The target was a pectinesterase from Bacillus.

Target sequence: MSGDRAVFKQIRVLGYQDTLYATGTGRQYYENCYIEGTVDFIFGSATAVFKRAEIKSLGNGYITAASTTEAQSYGYVFMDSTLKKGTAAAQSVYLGRPWRPHSAVTFLHTKMDDHVKAEGWHNWDNRDNERTARYKEFGSTGAGSSPANRKMVNHFNPK

Starting binder sequence: DDDDDENKIIIVRLELLSKDGKKRTIVEQPAPKLERKKAKKTIRMFVKLNPNYKDYKKKFRILN

Folding the sequences together gives this model.
Amino acid sequence: MSGDRAVFKQIRVLGYQDTLYATGTGRQYYENCYIEGTVDFIFGSATAVFKRAEIKSLGNGYITAASTTEAQSYGYVFMDSTLKKGTAAAQSVYLGRPWRPHSAVTFLHTKMDDHVKAEGWHNWDNRDNERTARYKEFGSTGAGSSPANRKMVNHFNPK
Amino acid sequence: DDDDDENKIIIVRLELLSKDGKKRTIVEQPAPKLERKKAKKTIRMFVKLNPNYKDYKKKFRILN
């Protein structure tokens, strides 16, 4: 899929549940973009990079619901971005939950407001997901940053 | 300068509404007025990559 690269700059995507379906086999880039929602509002199987994005939560929910396949080295990667508390309550929003086994989400150098739950990730009521999910973060800041309290994380540990 | 009017930033907005009317998504691309067709094309590409909108009702608007 050498022709499946897509780049979006400054696009704004506003919704509630399932706002942005970032799926397929190509690579997607979202730069200086704005995305808002509530439940599973960035979901799908794509390898997608979100750089300098503002990700705003409008209520209790889950920012991501990746379905990354085992063969994909990366799913969603958020870098230099901000997870904003919109109308969501404090400690009411998960970073994500795995729609499929092996789902991958990475947050790099991302500021997180206090709406982000300390445990970070939810297992979608399936303990098997805890063994296969590939959730990582590095350099998180803000009141919602709680790296020592995250569930289901792969600590950044080069091997 | 007359070029400034052509470079005025507008918002190209696509409203997406599910068949049952219960889900509404808004996709916006700011762009210079001269590039409004390119912005529509960008939004159409975005929609094409997001197949959950296949059956959604789609309506473009330009906001000045």

All structures and effects on binding described here are a model's predictions, plausible but never measured.

The first round tested Phe46Ser in the binder's second helix, where the phenylalanine lay against target residues Phe8, Ile11, Val13, Leu20 and Tyr30. Predicted binding was greatly reduced, and the starting design remained the incumbent. The variant could not be placed reliably on the target, probably because serine was too short to reach into this largely hydrophobic patch.

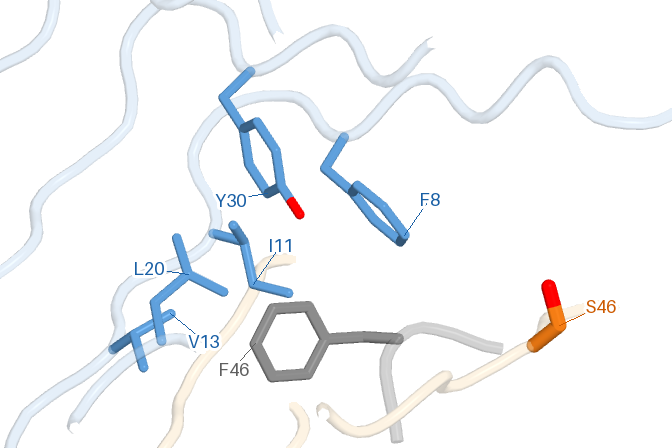
Phe46Ser overlaid on the earlier pose, with the old side chain gray, the new one orange, and target Phe8, Ile11, Val13, Leu20 and Tyr30 blue. In every panel, a dashed line is a polar contact in that particular model; the text counts only contacts that most of the models share.

Round two introduced Glu28Thr in the binder's second strand. The glutamate engaged target Arg12 through a backbone hydrogen bond, packing and a salt bridge. Predicted affinity fell sharply. Threonine kept only the backbone bond, while binder Ile26 and Pro51 lost their packing against target Leu14 and Thr23, respectively. A short, neutral side chain apparently could neither lie along the arginine nor complement its charge.

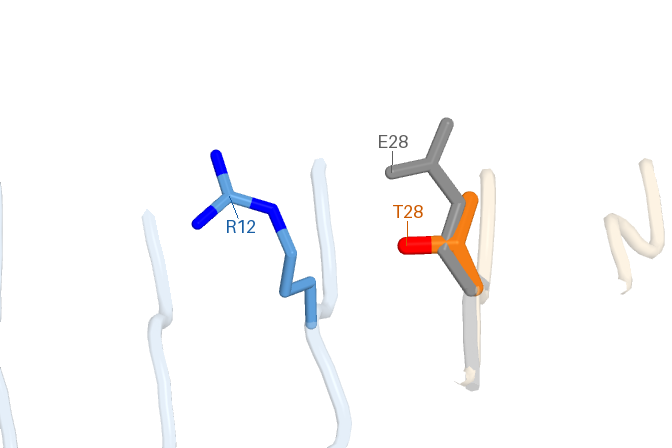
Glu28Thr beside target Arg12.

In round three, Asn50Pro replaced a binder loop residue that rested against target Tyr21 and hydrogen-bonded to its backbone. The substitution was predicted to diminish binding severely. No dependable bound arrangement emerged, perhaps because proline cannot donate a hydrogen bond and restricts the loop's shape.

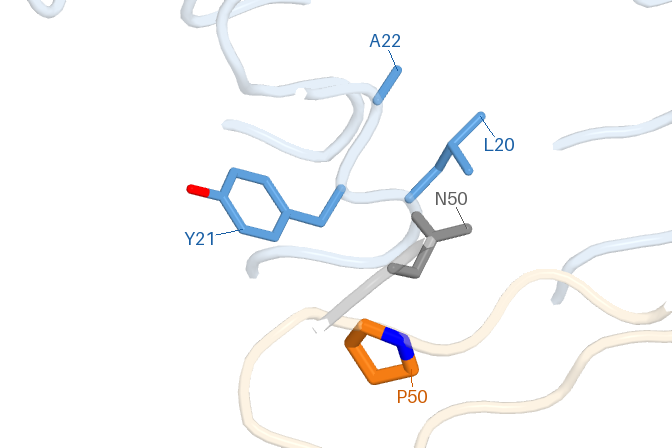
Asn50Pro overlaid on the earlier pose, with target Leu20, Tyr21 and Ala22.

Round four returned to the salt-bridge partner of target Arg12 with Glu28Gln. Predicted binding was weaker than the incumbent's. Glutamine retained the backbone bond and packing at Arg12 and reached target Leu14, but the salt bridge disappeared, as did the contact between binder Thr42 and target Phe8. The loss was milder than with threonine, suggesting that both length and charge mattered.

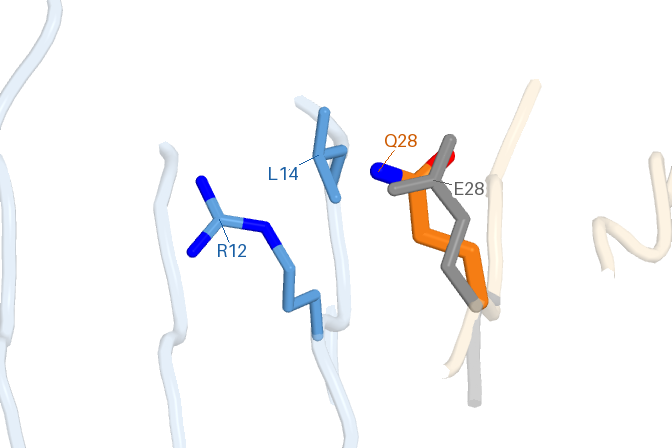
Glu28Gln with target Arg12 and Leu14.

Round five tested Gln29His at the next binder position, where glutamine hydrogen-bonded to the backbone of target Lys9. Predicted binding was essentially unchanged, and the incumbent stood. Histidine exchanged that bond for contact with target Ile11, while binder Val27, Thr42 and Asn50 ceased packing against target Ile11, Phe8 and Tyr21, respectively. The hydrogen bond seemed dispensable.

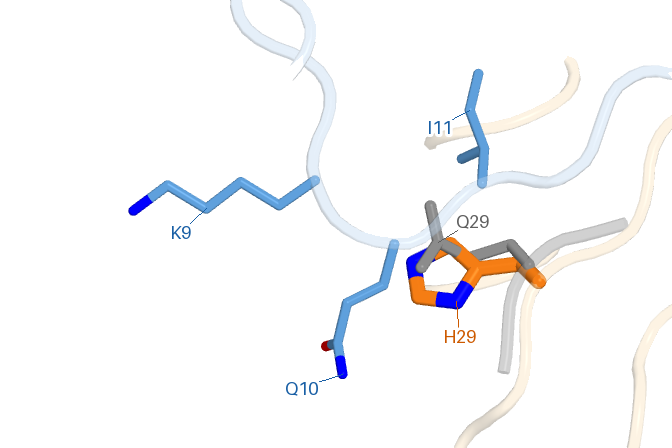
Gln29His with target Lys9, Gln10 and Ile11.

Gln29Lys, in round six, replaced the same hydrogen-bond donor to target Lys9. Predicted affinity held about level, and the substitution was not kept. The lysine preserved the bond and took over the contact with target Ile11 from binder Val27, plausibly an even trade.

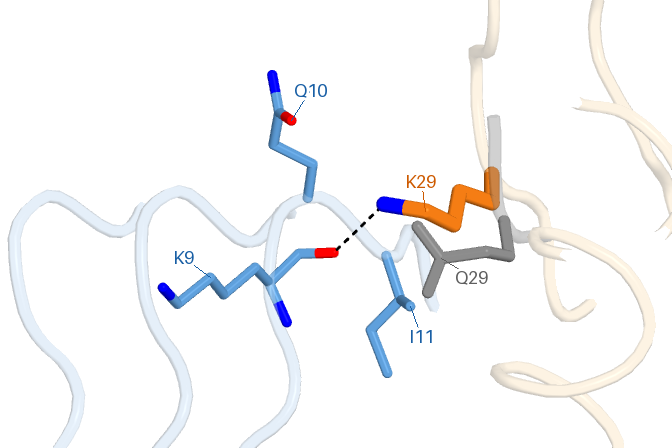
Gln29Lys with target Lys9, Gln10 and Ile11.

In round seven, Glu28Phe put an aromatic ring in place of the acid paired with target Arg12. The variant was inferior by the score. The binder shifted, with Phe28 leaving Arg12 for target Val13. Binder Leu16 met target Phe43, and binder Ser18 and Lys19 engaged target Asp18. However, binder Lys23 lost its salt bridge to Asp18, and binder Ile26 lost its backbone bond and packing with target Leu14. The new contacts apparently did not repay the disrupted strand pairing and salt bridges.

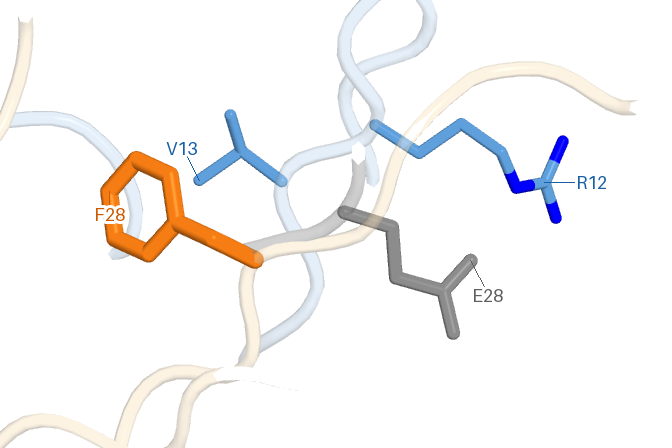
Glu28Phe with target Arg12 and Val13.

Round eight made the substitution Val27Trp in the binder's second strand, where valine touched target Ile11. Predicted binding was much weaker. The variant's placement was uncertain; the bulky indole may not have fitted where the binder and target strands met.

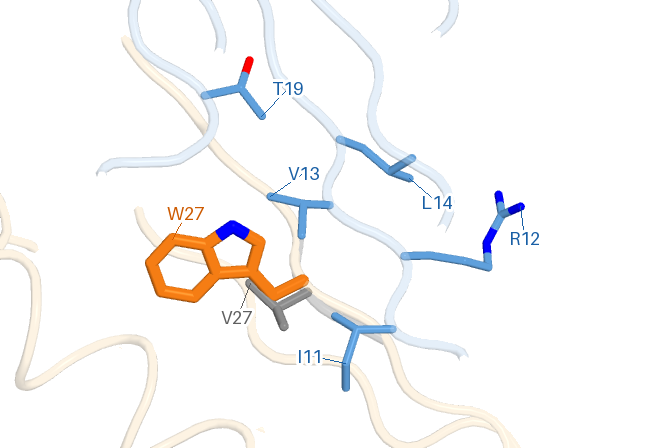
Val27Trp with target Ile11, Arg12, Val13, Leu14 and Thr19.

Round nine tested Thr25Ile earlier in that strand, where threonine only grazed target Val13, Leu14 and Thr19. Predicted binding was improved, and the variant became the incumbent. Isoleucine settled against Thr19, probably because it offered more nonpolar surface while keeping the β-branched shape that suits a strand.

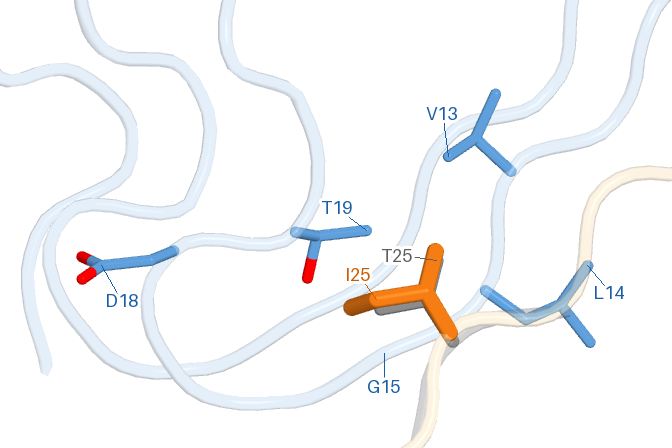
Thr25Ile with target Val13, Leu14, Gly15, Asp18 and Thr19.

With Ile25 carried forward, round ten tried Gln29Met, removing the amide that bonded to the backbone of target Lys9. Predicted binding was about the same, so glutamine stayed. Methionine replaced binder Val27 against target Ile11; binder Glu28 gained contact with target Leu14, and binder Thr42 lost target Phe8. Once more, a change here seemed merely to redistribute contacts.

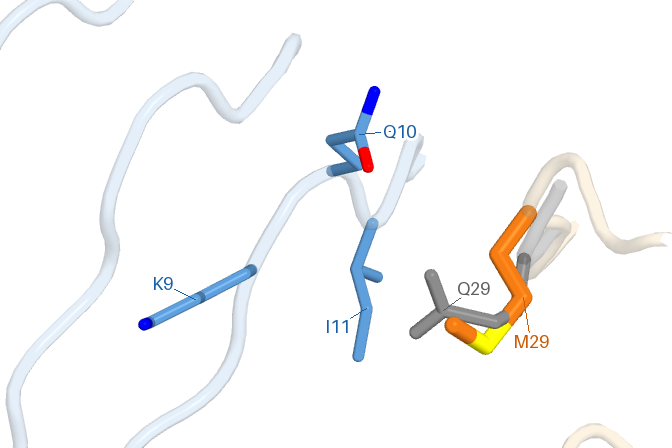
Gln29Met with target Lys9, Gln10 and Ile11.

In round eleven, Met45Phe altered a residue of the binder's second helix that leaned on target Phe8. Predicted affinity fell steeply. No trustworthy complex was obtained, so contacts could not explain the loss, although a rigid phenyl ring may have been too large at this spot.

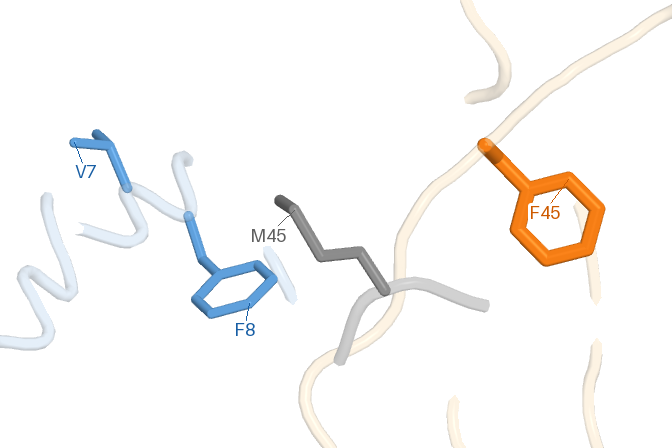
Met45Phe overlaid on the earlier pose, with target Val7 and Phe8.

Round twelve examined Thr42Val, a turn earlier in the helix, where threonine also touched target Phe8. The variant was comparable by the score and was not adopted. The similarly shaped valine maintained the contact, implying that the hydroxyl contributed little.

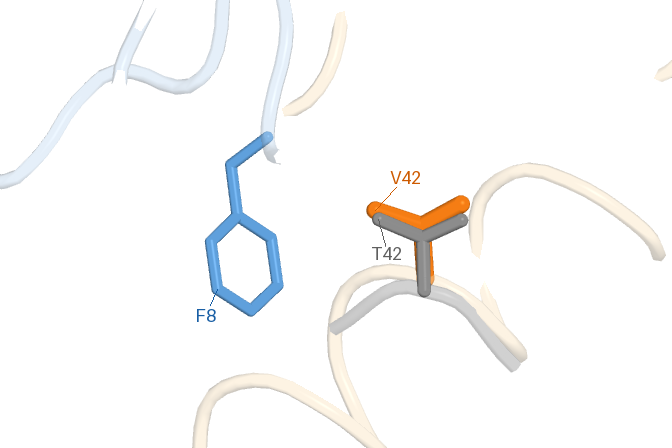
Thr42Val beside target Phe8.

Round thirteen introduced Phe46Gln, replacing the ring that covered target Phe8, Ile11, Val13, Leu20 and Tyr30. Predicted binding was roughly unchanged, and the incumbent kept phenylalanine. Glutamine lay against Phe8 and hydrogen-bonded to Tyr30. Binder Glu28 and Gln29 gained packing with target Leu14 and Ile11, respectively, whereas binder Val27, Pro30 and Thr42 lost theirs. Greater reach and the new bond may explain why glutamine was tolerated when serine was not, though serine had been tested without Ile25.

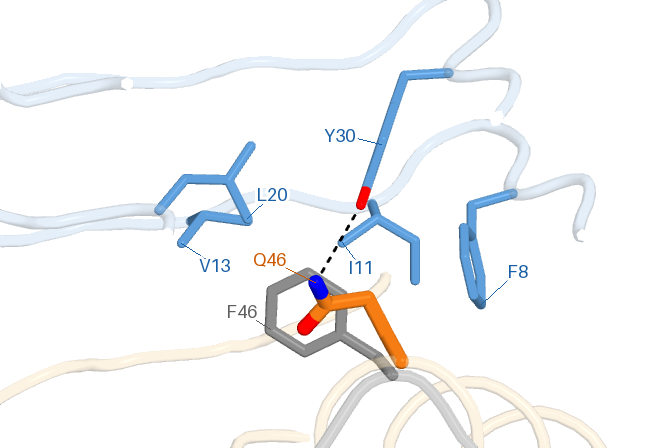
Phe46Gln with target Phe8, Ile11, Val13, Leu20 and Tyr30.

In round fourteen, Asn50Gln lengthened a binder loop residue that, in the incumbent, touched target Tyr21 without the hydrogen bond seen at the start. The substitution was predicted to boost binding and joined Ile25 in a new incumbent. Glutamine both contacted Tyr21 and bonded to its backbone, the extra methylene presumably bringing the amide within easier reach.

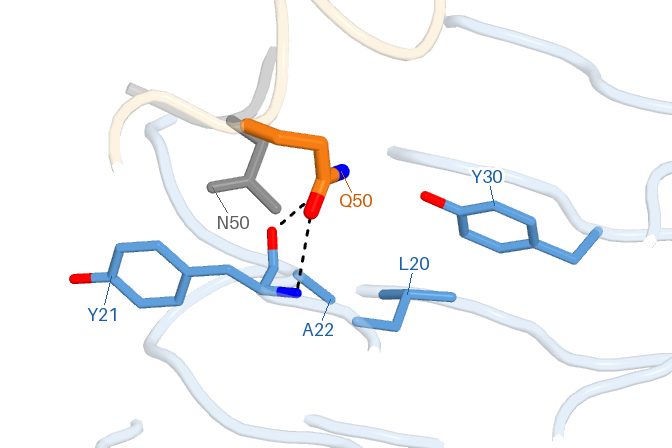
Asn50Gln with target Leu20, Tyr21, Ala22 and Tyr30.

Round fifteen tested Met45His, at a helix position that now only brushed target Phe8. Predicted affinity scarcely moved, and methionine was retained. Histidine packed against target Ala6 and Phe8 to no evident benefit. Its smaller, more polar ring may have been easier to accommodate than phenylalanine's, although the incumbent had changed between those rounds.

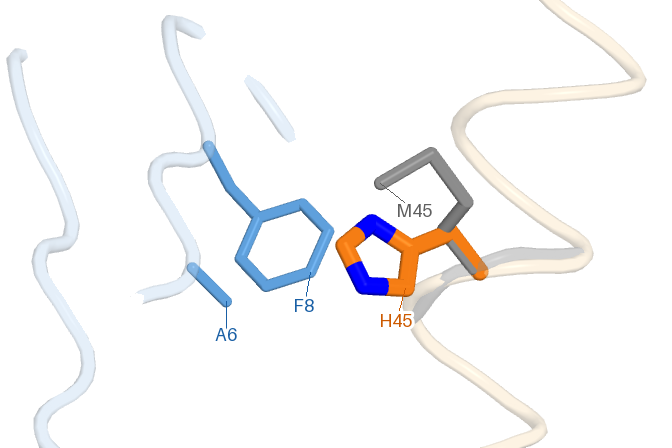
Met45His with target Ala6 and Phe8.

Round sixteen made the substitution Glu6Leu in the binder's first helix, where glutamate had no lasting contact with the target. Predicted binding was effectively unchanged, and the incumbent stood. Leucine likewise found no steady partner, consistent with a position outside the interface.

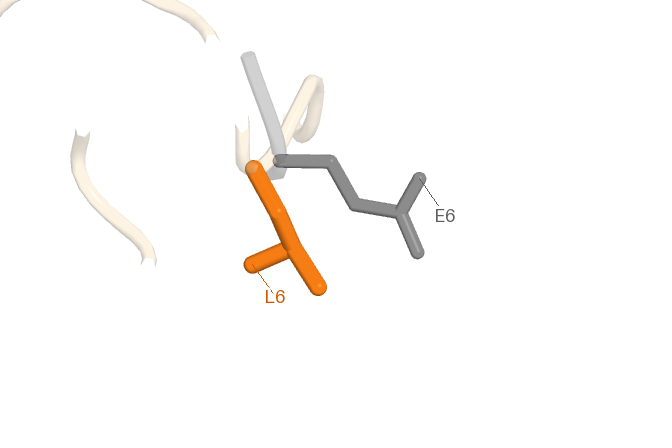
Glu6Leu, with no target residue near enough to be drawn.

The best design overall was Thr25Ile/Asn50Gln, whose predicted binding was stronger than that of the starting design and whose interface was modelled with confidence.

Final binder sequence: DDDDDENKIIIVRLELLSKDGKKRIIVEQPAPKLERKKAKKTIRMFVKLQPNYKDYKKKFRILN

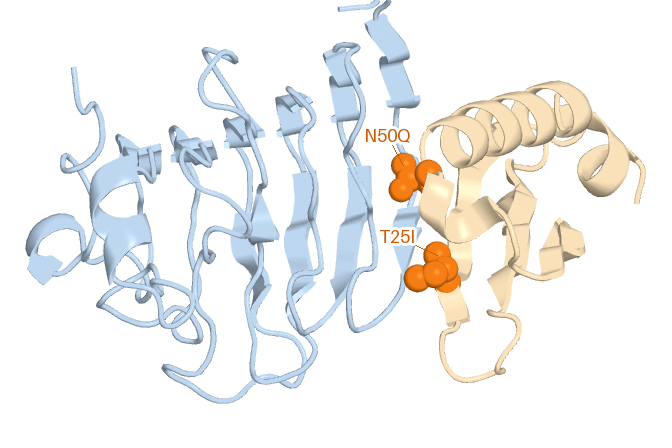
The whole final complex, with the target pale blue, the binder pale orange and the Thr25Ile/Asn50Gln side chains as orange spheres.

Against this target, the predictions favored a binder strand paired through the backbones of positions 26 and 28 with target Leu14 and Arg12. Along it, they preferred isoleucine at 25 against target Thr19, compact valine at 27 against target Ile11, and glutamate at 28, long and negatively charged, opposite Arg12. In the binder's helix, position 46 appeared to need enough reach to engage target Phe8 and Tyr30, supplied by either phenylalanine or glutamine. In the following loop, glutamine was favored at 50, where it bonded to the backbone of target Tyr21. Binder Lys23, Ile26, Pro30, Leu49 and residues 51 to 53 also made contacts, but their preferences went untested.

Binder positions 6, 29 and 42 tolerated the substitutions tried without gain. The predictions argued against serine at 46, proline at 50, large aromatic rings at 27 and 45, and giving up the negative charge at 28.